**Stepwise replacement in an antibody Fv against a fungal hemerythrin-like protein**

The target was a hemerythrin-like domain-containing protein from Eurotiales, an order of filamentous fungi; the sequence used may represent one domain of it. Hemerythrin-like domains are typically bundles of alpha helices.

Target sequence: MTPSISATVKQDHLTIQAIYQRIVASDNRDEQIRWQNLFVWEVARNTVGEELVLYPALEKHVQGGDRLAKKGRQENQETKNRLKAFQQLDPSNKDFKPMIMTLMDDLGRHMHAEEMEDLAILEETLSPRESRSLAKSFTRTKIFVPSRAHPHLPSKPPFETAVGLVAAPFDQMMDLFRKWPHKDLVGPE

The binder was an antibody Fv, a heavy and a light variable domain. Its residues carry the prefixes H: and L:, and residues without a prefix belong to the target. Numbering is sequential along each chain and follows no antibody scheme.

Starting design: VH: QVQLVQSGAEVKKPGASVKVSCKASGYTYTLPEVSWVRQAPGQGIEWMGWILSRVDDTNYAQKVQGRVTMTTDRSTSTAYMDLRSLRSDDTAVYYCARLNFRISSDSGKVILGKVWGQGTTVTVSS VL: DVVMTQSPLSLPVTLGQPASISCRSSQSLLNSSGVNLLNWFQQRPGQSPRRLIYKASNRDSGVPDRFSGSGSGTDFTLKISRVEAEDVGFYYCMQSVKATRTFGGGTKVEIK

Predicted structure:
């Protein structure tokens, strides 16, 4: 059974928090870079999902939803600004851990408000079928075309391929996820 | 898990104002929407308005429009309802409630909030 | 404003027998998603109200399965399959399709 939009967004937030913990816990520069790249990737993907799926749904279904969506977009802009700055830091920089800790303090408050406030109100207006439909739209970028088209190749690590995909500048990641093929365009997978 | 605790009873004269507070008590819980309703003695429930605290968006019932202000303080998880120019027919029990609030369960399903405050009796008499 | 009309205003019922309460709205309570935004509340004597039913037919957490809601558009029904002593009190419908919420006038359920 496909999960609800609220469960789906909460899972993204848990993934982001887990990656954050890996960054803070590591003293190995190479590990920190790899986790830093994945953190930027997952935040970019989550941000695009919110902007293309969650906020339009709030505007459409929720009384006061246009104001909630505006607030969410403003908070996302602050996250984008901090994330760009964080992406430029090498783990050897003394500001590396303080920067992501400050970023995550703000992002954590944003994610908590979405889970407990925005999504709570949205689910009041949705049928179970519509909630699941939004969830599918929200997660469309989790399906990598290489992993679906070549199931044996992606399961073996061209580790350098995954790193290259995650290492792109944040703005390019945002554009990538905005242009990510819809499920209907890619096929039934 | 969450309780809404309201301020104590008030006795007021016509023309005065009353400000009722509603504090959410509970770990990490917030007030995404707070509704205010009232119930005059022996009468049904009358909706007064609501506030969407995250953006301070308010909607008031027409009967009290112009006399009511609803606010929140997110740092203390407290909602306020200020009713001005009191009349004798404002005598009622006032409730805060989370009518549209949902909490995700451990299973990931959204569970609608069902929390009402204990009520605050406001008596308006000369 | 959406006018909510309940019937009956008073409903004496024999213990163990069914009860049925009607709520009619002056406008459709369907939202753009096809969801009926109609709620039912119970207020026991001396207590704050509690929600029983949301979205016309969904029982809230902790509500016994003897309570059921049905209806669509403008006509809604709350049923209690077997009335128990603890079911005495007032029942209210409320629409949440419009920003300005409105309650029905209430139905008093009592044991005869």
């Amino acid at each position: 059974m496909t999960p609800s939009i609220s469960a789906t967004v909460k899972q993204d937030h848990l993934t982001i928090q887990a990656i954050y913990q890996r960054i803070v816990a590591s003293d190995n520069r190479d590990e920190q870079i790899r986790w830093q790249n994945l953190f930027v990737w997952e935040v970019a993907r989550n941000t695009v999902g919110e902007e293309l799926v969650l906020y339009p749904a709030l505007e459409k279904h929720v009384q006061g939803g246009d104001r909630l969506a505006k607030k969410g977009r403003q908070e996302n802009q602050e996250t984008k600004n901090r994330l760009k700055a964080f992406q430029q830091l090498d783990p050897s920089n003394k500001d590396f851990k303080p920067m992501i800790m400050t970023l995550m303090d703000d992002l954590g408050r944003h994610m908590h408000a979405e889970e407990m406030e925005d999504l709570a109100i949205l689910e009041e207006t949705l049928s179970p079928r519509e909630s699941r439909s939004l969830a599918k739209s929200f997660t469309r970028t989790k399906i990598f075309v290489p992993s679906r088209a070549h199931p044996h190749l992606p399961s073996k690590p061209p580790f350098e391929t995954a790193v290259g995909l995650v290492a792109a500048p944040f703005d390019q990641m945002m554009d990538l996820f905005r242009k990510w093929p819809h499920k209907d365009l890619v096929g039934p997978e | 898990q969450v309780q809404l605790v309201q301020s104590g009873a008030e006795v007021k004269k016509p023309g005065a104002s009353v400000k009722v507070s509603c504090k959410a008590s509970g770990y990490t819980y917030t007030l995404p929407e707070v509704s205010w309703v009232r119930q005059a003695p022996g009468q049904g429930i009358e909706w007064m308005g609501w506030i969407l605290s995250r953006v301070d968006d308010t909607n008031y019932a027409q009967k009290v429009q112009g006399r009511v202000t609803m606010t929140t303080d997110r740092s203390t998880s407290t909602a306020y309802m200020d009713l001005r120019s009191l009349r004798s027919d404002d005598t009622a029990v006032y409730y805060c409630a989370r009518l549209n609030f949902r909490i995700s369960s451990d299973s990931g399903k959204v569970i609608l909030g069902k929390v009402w405050g204990q009520g605050t009796t406001v008596t308006v008499s000369s | 404003d959406v006018v909510m009309t309940q019937s009956p205003l008073s409903l004496p019922v024999t213990l163990g027998q069914p009860a049925s309460i009607s709520c009619r709205s002056s406008q459709s309570l369907l939202n753009s998603s096809g969801v009926n935004l109609l709620n039912w509340f119970q207020q026991r004597p001396g207590q704050s109200p509690r929600r029983l039913i949301y979205k016309a037919s969904n029982r809230d957490s902790g509500v016994p399965d003897r309570f059921s809601g049905s209806g669509s558009g403008t006509d809604f029904t709350l049923k209690i399959s077997r009335v128990e002593a603890e079911d005495v009190g007032f029942y209210y419908c409320m629409q949440s399709v419009k920003a300005t919420r409105t309650f029905g006038g209430g139905t008093k359920v009592e044991i005869k």

The site lay mainly on helical surface, with short loop stretches around Q63 and L126. It was rich in acids (E75, E117, D118, E123, E124, E130), but also offered the basic residues K10, R67 and K71 and greasy patches at L68, A113, A120 and I121. In the starting model, H:R54 in CDR-H2 reached E75 and D118, H:D57 paired with R67, and the light chain covered H61, Q63 and the stretch from E123 to E130.

Structures and outcomes alike were computed, not measured: each effect was inferred by comparing a prediction model's assessments of the interfaces. Whether any of these designs binds is unknown. Each step was built on the best design so far, called the baseline.

1. The first step made two light-chain replacements, L:V35Y in CDR-L1 and L:A99Y in CDR-L3. L:V35 had packed on S127, and L:A99 on Q63. Against the target, the double variant was predicted to perform far worse than the baseline, and the starting design was retained. L:Y35 now packed on H61 and hydrogen-bonded to E130, while L:Y99 still packed on Q63. The binder shifted in its pose, however, and L:S33 lost its hydrogen bond to E130. Two bulky aromatic rings were probably hard to fit where small side chains had sat, though the step did not show which of them mattered more.

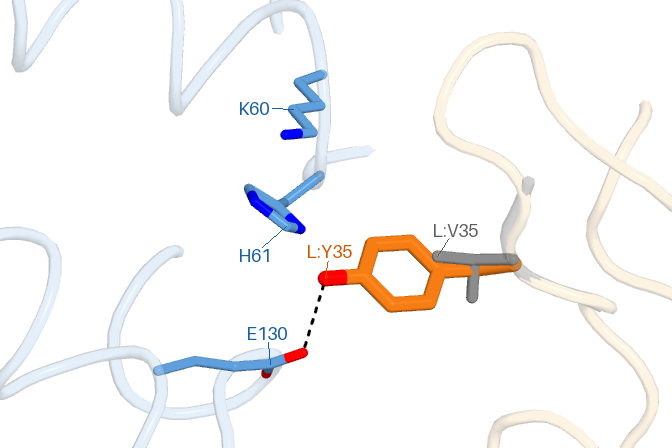
Close-up of L:V35Y, with the old side chain in gray, the new one in orange and target residues K60, H61 and E130 in blue; the old binder is laid onto the new pose. Only one of the repeated predictions is pictured each time, with dashes for its possible hydrogen bonds; the text counts only contacts that most of the models share.

2. The next step combined H:R54T in CDR-H2 with H:S104L in CDR-H3. H:R54 had formed salt bridges with E75 and D118 and packed on L68, A113, E117 and D118; H:S104 had only grazed K10. With both replacements introduced, the complex with the target was predicted to be weaker, and the baseline stood. H:T54 kept hydrogen bonds to E117 but reached neither E75 nor D118, and H:L104 packed on S6 and E123. The likely reason was the loss of a long, positively charged side chain among acids, which the new leucine contacts did not offset.

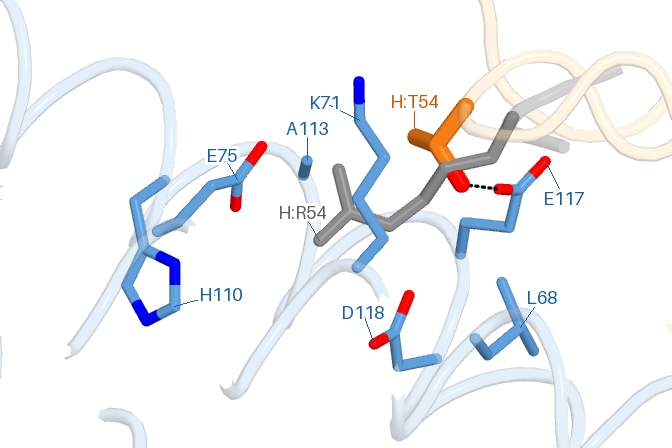
Close-up of H:R54T, with target residues including L68, E75, A113, E117 and D118.

3. H:R54 was replaced again, this time by leucine (H:R54L), together with H:T30Q in CDR-H1. H:T30 had hydrogen-bonded to E117, and H:R54 had its salt bridges to E75 and D118. The interaction made by this variant was predicted to lose a great deal of strength against the baseline, which was kept. The new interface was not modelled with enough confidence for its contacts to be read. Leucine could have suited L68 and A113, but it carries no charge to answer the acids, a plausible part of the loss; the share due to H:T30Q stayed open.

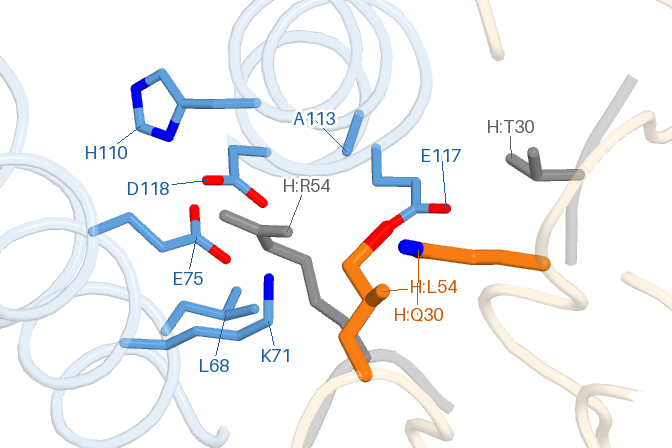
Close-up of H:R54L and H:T30Q, with target residues including L68, E75, A113, E117 and D118.

4. The fourth step paired H:R54G with L:S33V in CDR-L1. The arginine had the same acidic partners as before, and L:S33 had hydrogen-bonded to H61 and E130. On the prediction, I would call this pair a clear loser for binding the target, and it was not carried forward. Again the model gave no reliable placement, so the new contacts could not be described. Glycine has no side chain with which to replace either the charge or the reach of arginine, which probably contributed, but the step did not separate the two replacements.

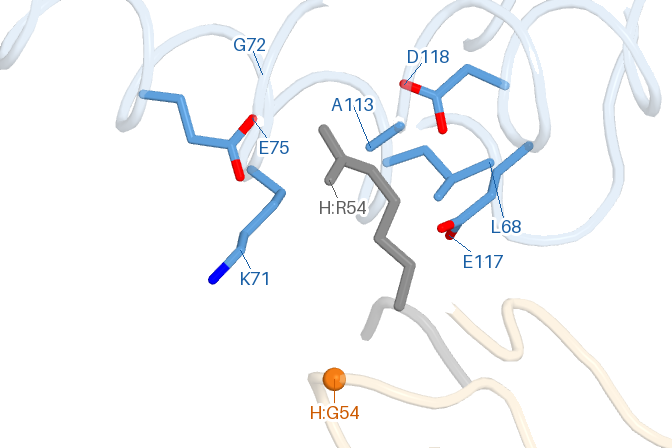
Close-up of H:R54G laid onto the earlier design's pose, with target residues including L68, E75, A113, E117 and D118.

5. A single replacement followed, H:S105P in CDR-H3, at a position that had made no steady contact with the target. Against the target, the H:S105P variant was predicted to perform better than the baseline, and it became the new baseline. The backbone of H:P105 now hydrogen-bonded to K10. Elsewhere, H:Y27 packed on M116, H:I103 packed on E115 and the backbone of H:E33 hydrogen-bonded to E117, while H:P32 and H:R74 lost their contacts with E117. Proline restricts the backbone, so it may have favored a loop shape that suited the site.

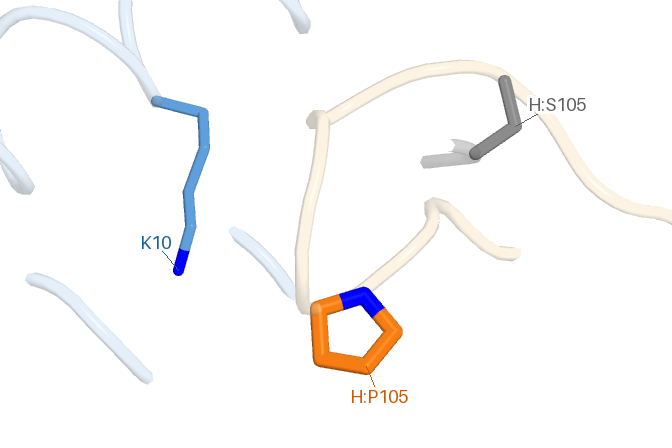
Close-up of H:S105P, with the old binder laid onto the new pose and target residue K10.

6. Two heavy-chain replacements were then made together, H:E33R in CDR-H1 and H:S107T in CDR-H3. H:E33 had touched E117 through its backbone, and H:S107 had come only marginally near A7 and K10. When both were introduced, the complex with the target was predicted to be tighter, and the pair was carried forward. The side chain of H:R33 hydrogen-bonded to the backbone of Q63 and packed on I121, and the salt bridge between H:R74 and E117 returned. H:T107 made no steady contact. Exchanging an acid for a base on an acid-rich surface was the more evident source of the gain, although the threonine was never tested apart from it.

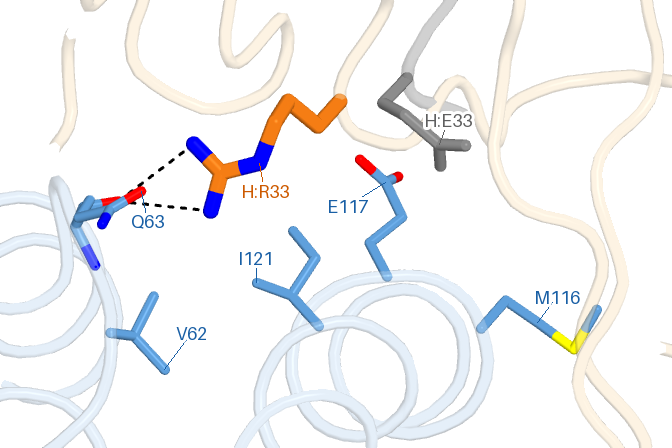
Close-up of H:E33R, with target residues V62, Q63, M116, E117 and I121.

7. This step joined H:F101K in CDR-H3 to L:V97L in CDR-L3. H:F101 had packed on S6, A120 and E123; L:V97 had hydrogen-bonded to Q63 through its backbone. The interaction made by the double variant was predicted to keep the strength of the baseline, without improving on it, so the baseline was unchanged. H:K101 made no steady contact, whereas L:L97 retained the backbone hydrogen bond to Q63. The contacts did not explain why losing the phenylalanine packing cost so little; a compensating effect of the leucine could not be excluded.

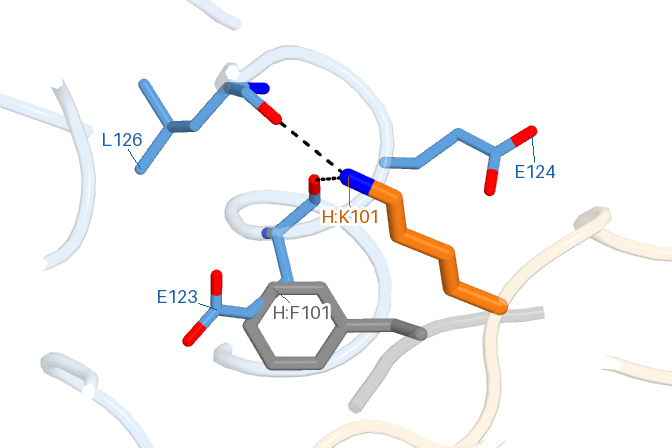
Close-up of H:F101K, with the old binder laid onto the new pose and target residues E123, E124 and L126.

8. Two polar residues were exchanged for greasy ones, H:T30I in CDR-H1 and L:S33V in CDR-L1. In the baseline, H:T30 packed on H112, M116 and E117, and L:S33 hydrogen-bonded to H61 and E130. On the prediction, I would call the pair neutral for binding the target, and it was not adopted. H:I30 packed on E117 alone, while L:V33 exchanged its hydrogen bonds for packing on H61, L126 and E130. That new packing probably made up for the lost polar contacts.

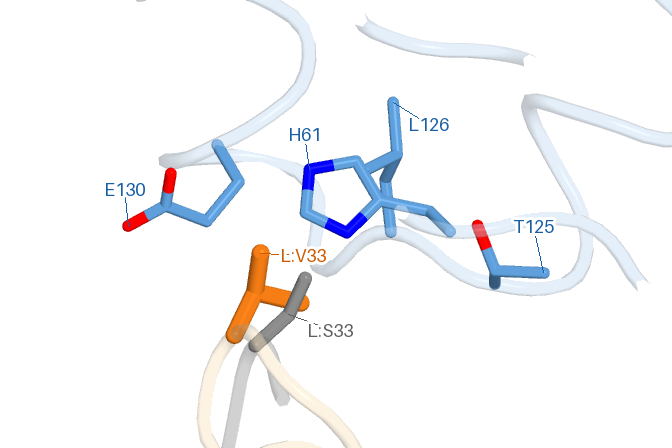
Close-up of L:S33V, with target residues H61, T125, L126 and E130.

9. The next pair was H:D57N in CDR-H2 and L:N31I in CDR-L1. H:D57 had formed a salt bridge with R67 and packed on it, and the side chain of L:N31 had hydrogen-bonded to the backbone of T125. Against the target, this variant was predicted to perform far worse than the baseline, which was kept. H:N57 still packed on R67 but without the salt bridge, L:I31 made no steady contact, and the pose shifted. Asparagine is close to aspartate in size but lacks its charge, so the lost pairing with R67 was a likely contributor, alongside the lost contact at T125.

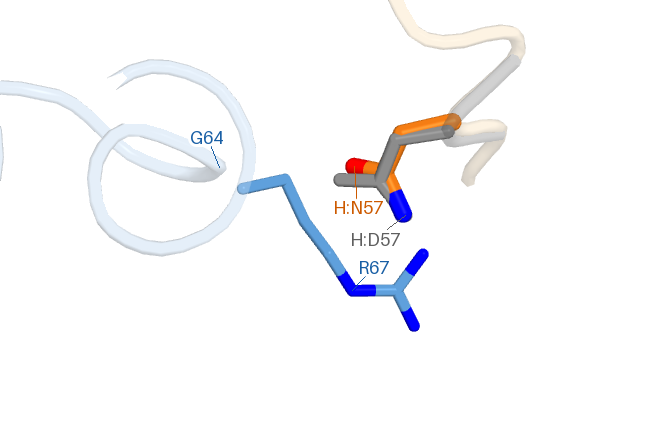
Close-up of H:D57N, with target residues G64 and R67.

10. L:V97L returned, now with H:K114E near the end of CDR-H3. L:V97 held Q63 through its backbone, and H:K114 made no steady contact with the target. With the two replacements introduced, the complex was predicted to be tighter, and this design became the new baseline. L:L97 kept the same backbone hydrogen bond, and H:E114 still touched nothing steadily. The visible change lay elsewhere: H:R33 gave up Q63 and I121 and formed a salt bridge with E124. That pairing of opposite charges may have helped, but the contacts did not show which replacement brought it about.

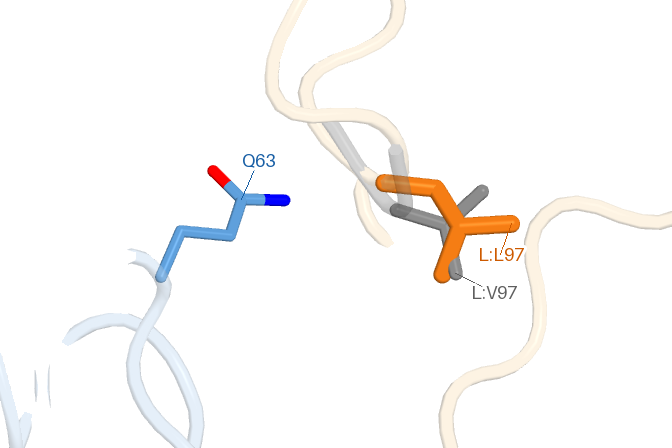
Close-up of L:V97L, with target residue Q63.

11. H:R33Y was then tested alone in CDR-H1, where H:R33 held its salt bridge with E124. The interaction made by the H:R33Y variant was predicted to lose strength against the baseline, and arginine was retained. H:Y33 made only marginal contact with E124, and H:T30 no longer packed on H112. Tyrosine carries no positive charge to pair with the acid, which probably accounted for the loss.

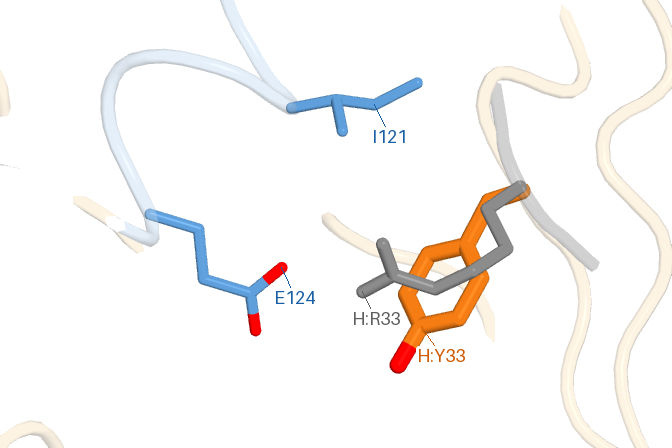
Close-up of H:R33Y, with target residues I121 and E124.

12. L:L97F, also tested alone, enlarged the CDR-L3 residue whose backbone hydrogen-bonded to Q63. On the prediction, I would call L:L97F neutral for binding the target, and the baseline stayed as it was. L:F97 made the same backbone hydrogen bond. Because that contact did not depend on the side chain, the exchange of one greasy group for a larger one probably had little to alter.

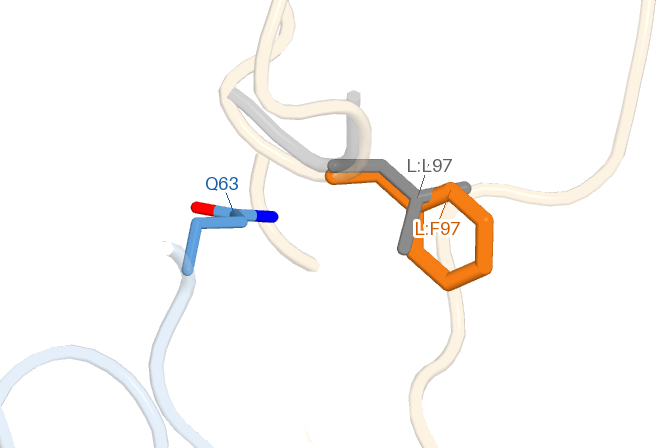
Close-up of L:L97F, with target residue Q63.

13. H:R33Y was repeated with H:L31F beside it in CDR-H1. H:L31 had hydrogen-bonded to E117 through its backbone, and H:R33 had its salt bridge with E124. Against the target, the double variant was predicted to perform worse than the baseline, and neither replacement was kept. H:Y33 packed on I121 this time, but H:F31 scarcely met E117, and L:A99 lost its packing on Q63. The missing charge at H:33 again offered a likely reason; the effect of H:L31F could not be isolated.

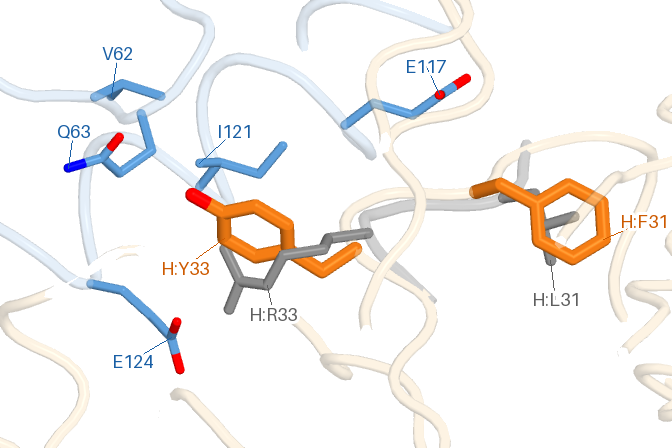
Close-up of H:R33Y and H:L31F, with target residues V62, Q63, E117, I121 and E124.

14. Two arginines were placed in CDR-H3, H:L99R and H:T107R. H:L99 had packed on A120, I121 and E124, while H:T107 had made no steady contact. When both were introduced, the complex with the target was predicted to be weaker, and the baseline was retained. H:R99 formed a salt bridge with E124, but H:R33 lost its own bridge to that residue, and the packing on A120 and I121 disappeared. One charge pair had apparently been traded for another at the expense of greasy contact. H:R107 came only marginally near P3.

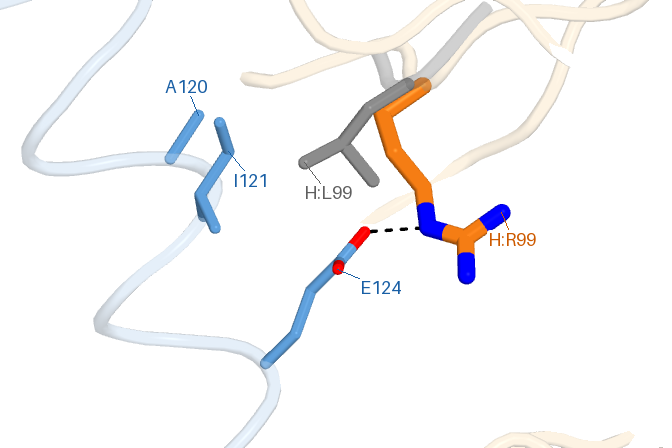
Close-up of H:L99R, with target residues A120, I121 and E124.

15. H:V110R was a single replacement in CDR-H3, where the valine had packed on E123. The interaction made by the H:V110R variant was predicted to lose strength against the baseline, and valine was kept. H:R110 made no steady contact, despite the acids nearby, and the salt bridge between H:R33 and E124 was lost as well. A long charged side chain was probably a poor substitute for a compact greasy one here.

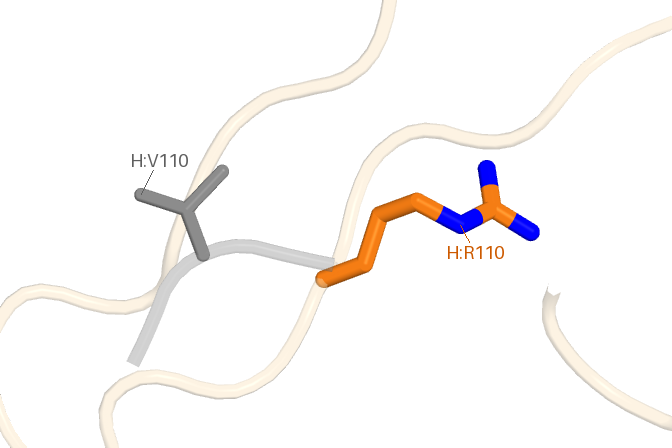
Close-up of H:V110R, with the old binder laid onto the new pose and no target residue close enough to be drawn.

16. H:R33E restored the original acid in CDR-H1, and H:T107S restored the original serine in CDR-H3. H:R33 had its salt bridge with E124; H:T107 touched nothing steadily. On the prediction, I would call this pair a heavy loser for binding the target, and it was rejected. H:E33 only skimmed I121, H:S107 remained without steady contact, and L:L97 and L:R101 lost their hydrogen bonds to Q63. Placing a negative charge near E124 was the likely main fault, though the serine had changed too.

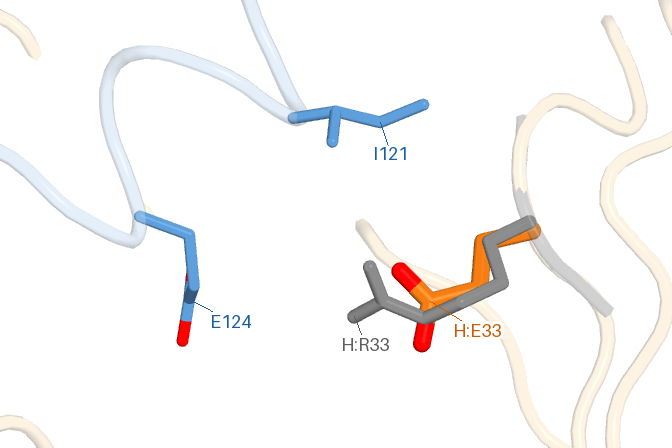
Close-up of H:R33E, with target residues I121 and E124.

17. H:R33P in CDR-H1 was combined with H:D57A in CDR-H2. The two old residues had each formed a salt bridge, H:R33 with E124 and H:D57 with R67. Against the target, the double variant was predicted to perform worse than the baseline, which remained in place. H:P33 packed on I121, and H:A57 hardly met R67. Both new side chains were uncharged, so the loss of two charge pairs was the probable reason, with no means of dividing it between them.

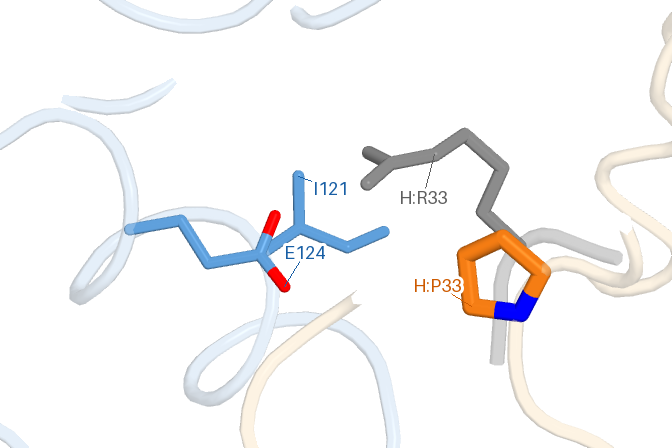
Close-up of H:R33P, with target residues I121 and E124.

The best design overall was therefore the baseline set at step 10. It differed from the starting design by H:E33R, H:S105P, H:S107T, H:K114E and L:V97L, and was predicted to bind far better than that design.

Final design: VH: QVQLVQSGAEVKKPGASVKVSCKASGYTYTLPRVSWVRQAPGQGIEWMGWILSRVDDTNYAQKVQGRVTMTTDRSTSTAYMDLRSLRSDDTAVYYCARLNFRISPDTGKVILGEVWGQGTTVTVSS VL: DVVMTQSPLSLPVTLGQPASISCRSSQSLLNSSGVNLLNWFQQRPGQSPRRLIYKASNRDSGVPDRFSGSGSGTDFTLKISRVEAEDVGFYYCMQSLKATRTFGGGTKVEIK

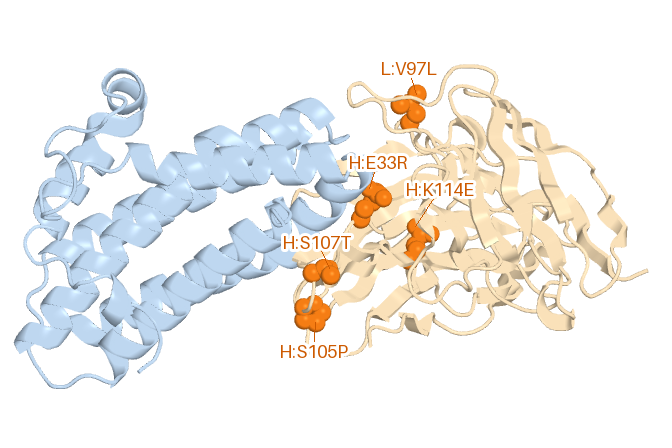
The whole final complex, with the target in pale blue, the binder in pale orange and the side chains that differ from the start shown as orange spheres.

What the predictions favored at this target was, first, charge placed opposite charge. Position H:54 appeared to need a long, positively charged side chain for E75 and D118: threonine, leucine and glycine all fell short, though always with a second replacement present. Position H:33 favored arginine, which could reach E124. Tyrosine lost strength there even when tested alone, and glutamate and proline lost it in company. Position H:57 favored an acid facing R67, since asparagine and alanine both accompanied losses.

Second, CDR-H3 favored greasy side chains at H:99 and H:110, against A120, I121 and the flanks of E123 and E124. Arginine at H:110 was unfavorable by itself, and at H:99 it was so alongside another arginine. Proline at H:105 was a gain in its own right. H:F101 seemed less critical, as lysine was tolerated there beside L:V97L.

Third, the light chain favored compact residues at L:35 and L:99, where paired tyrosines were costly. L:33 could apparently be polar or greasy, and L:97 accepted leucine or phenylalanine equally, its backbone holding Q63 in either case. L:N31 was best left to its contact with T125, although isoleucine was tried there only beside H:D57N. The contributions of H:S107T and H:K114E remained unresolved.

A binder for this site should thus avoid acids facing E124, uncharged residues at H:54, and bulk forced into the small light-chain contacts. These are preferences of a model, and only experiment could show whether they hold.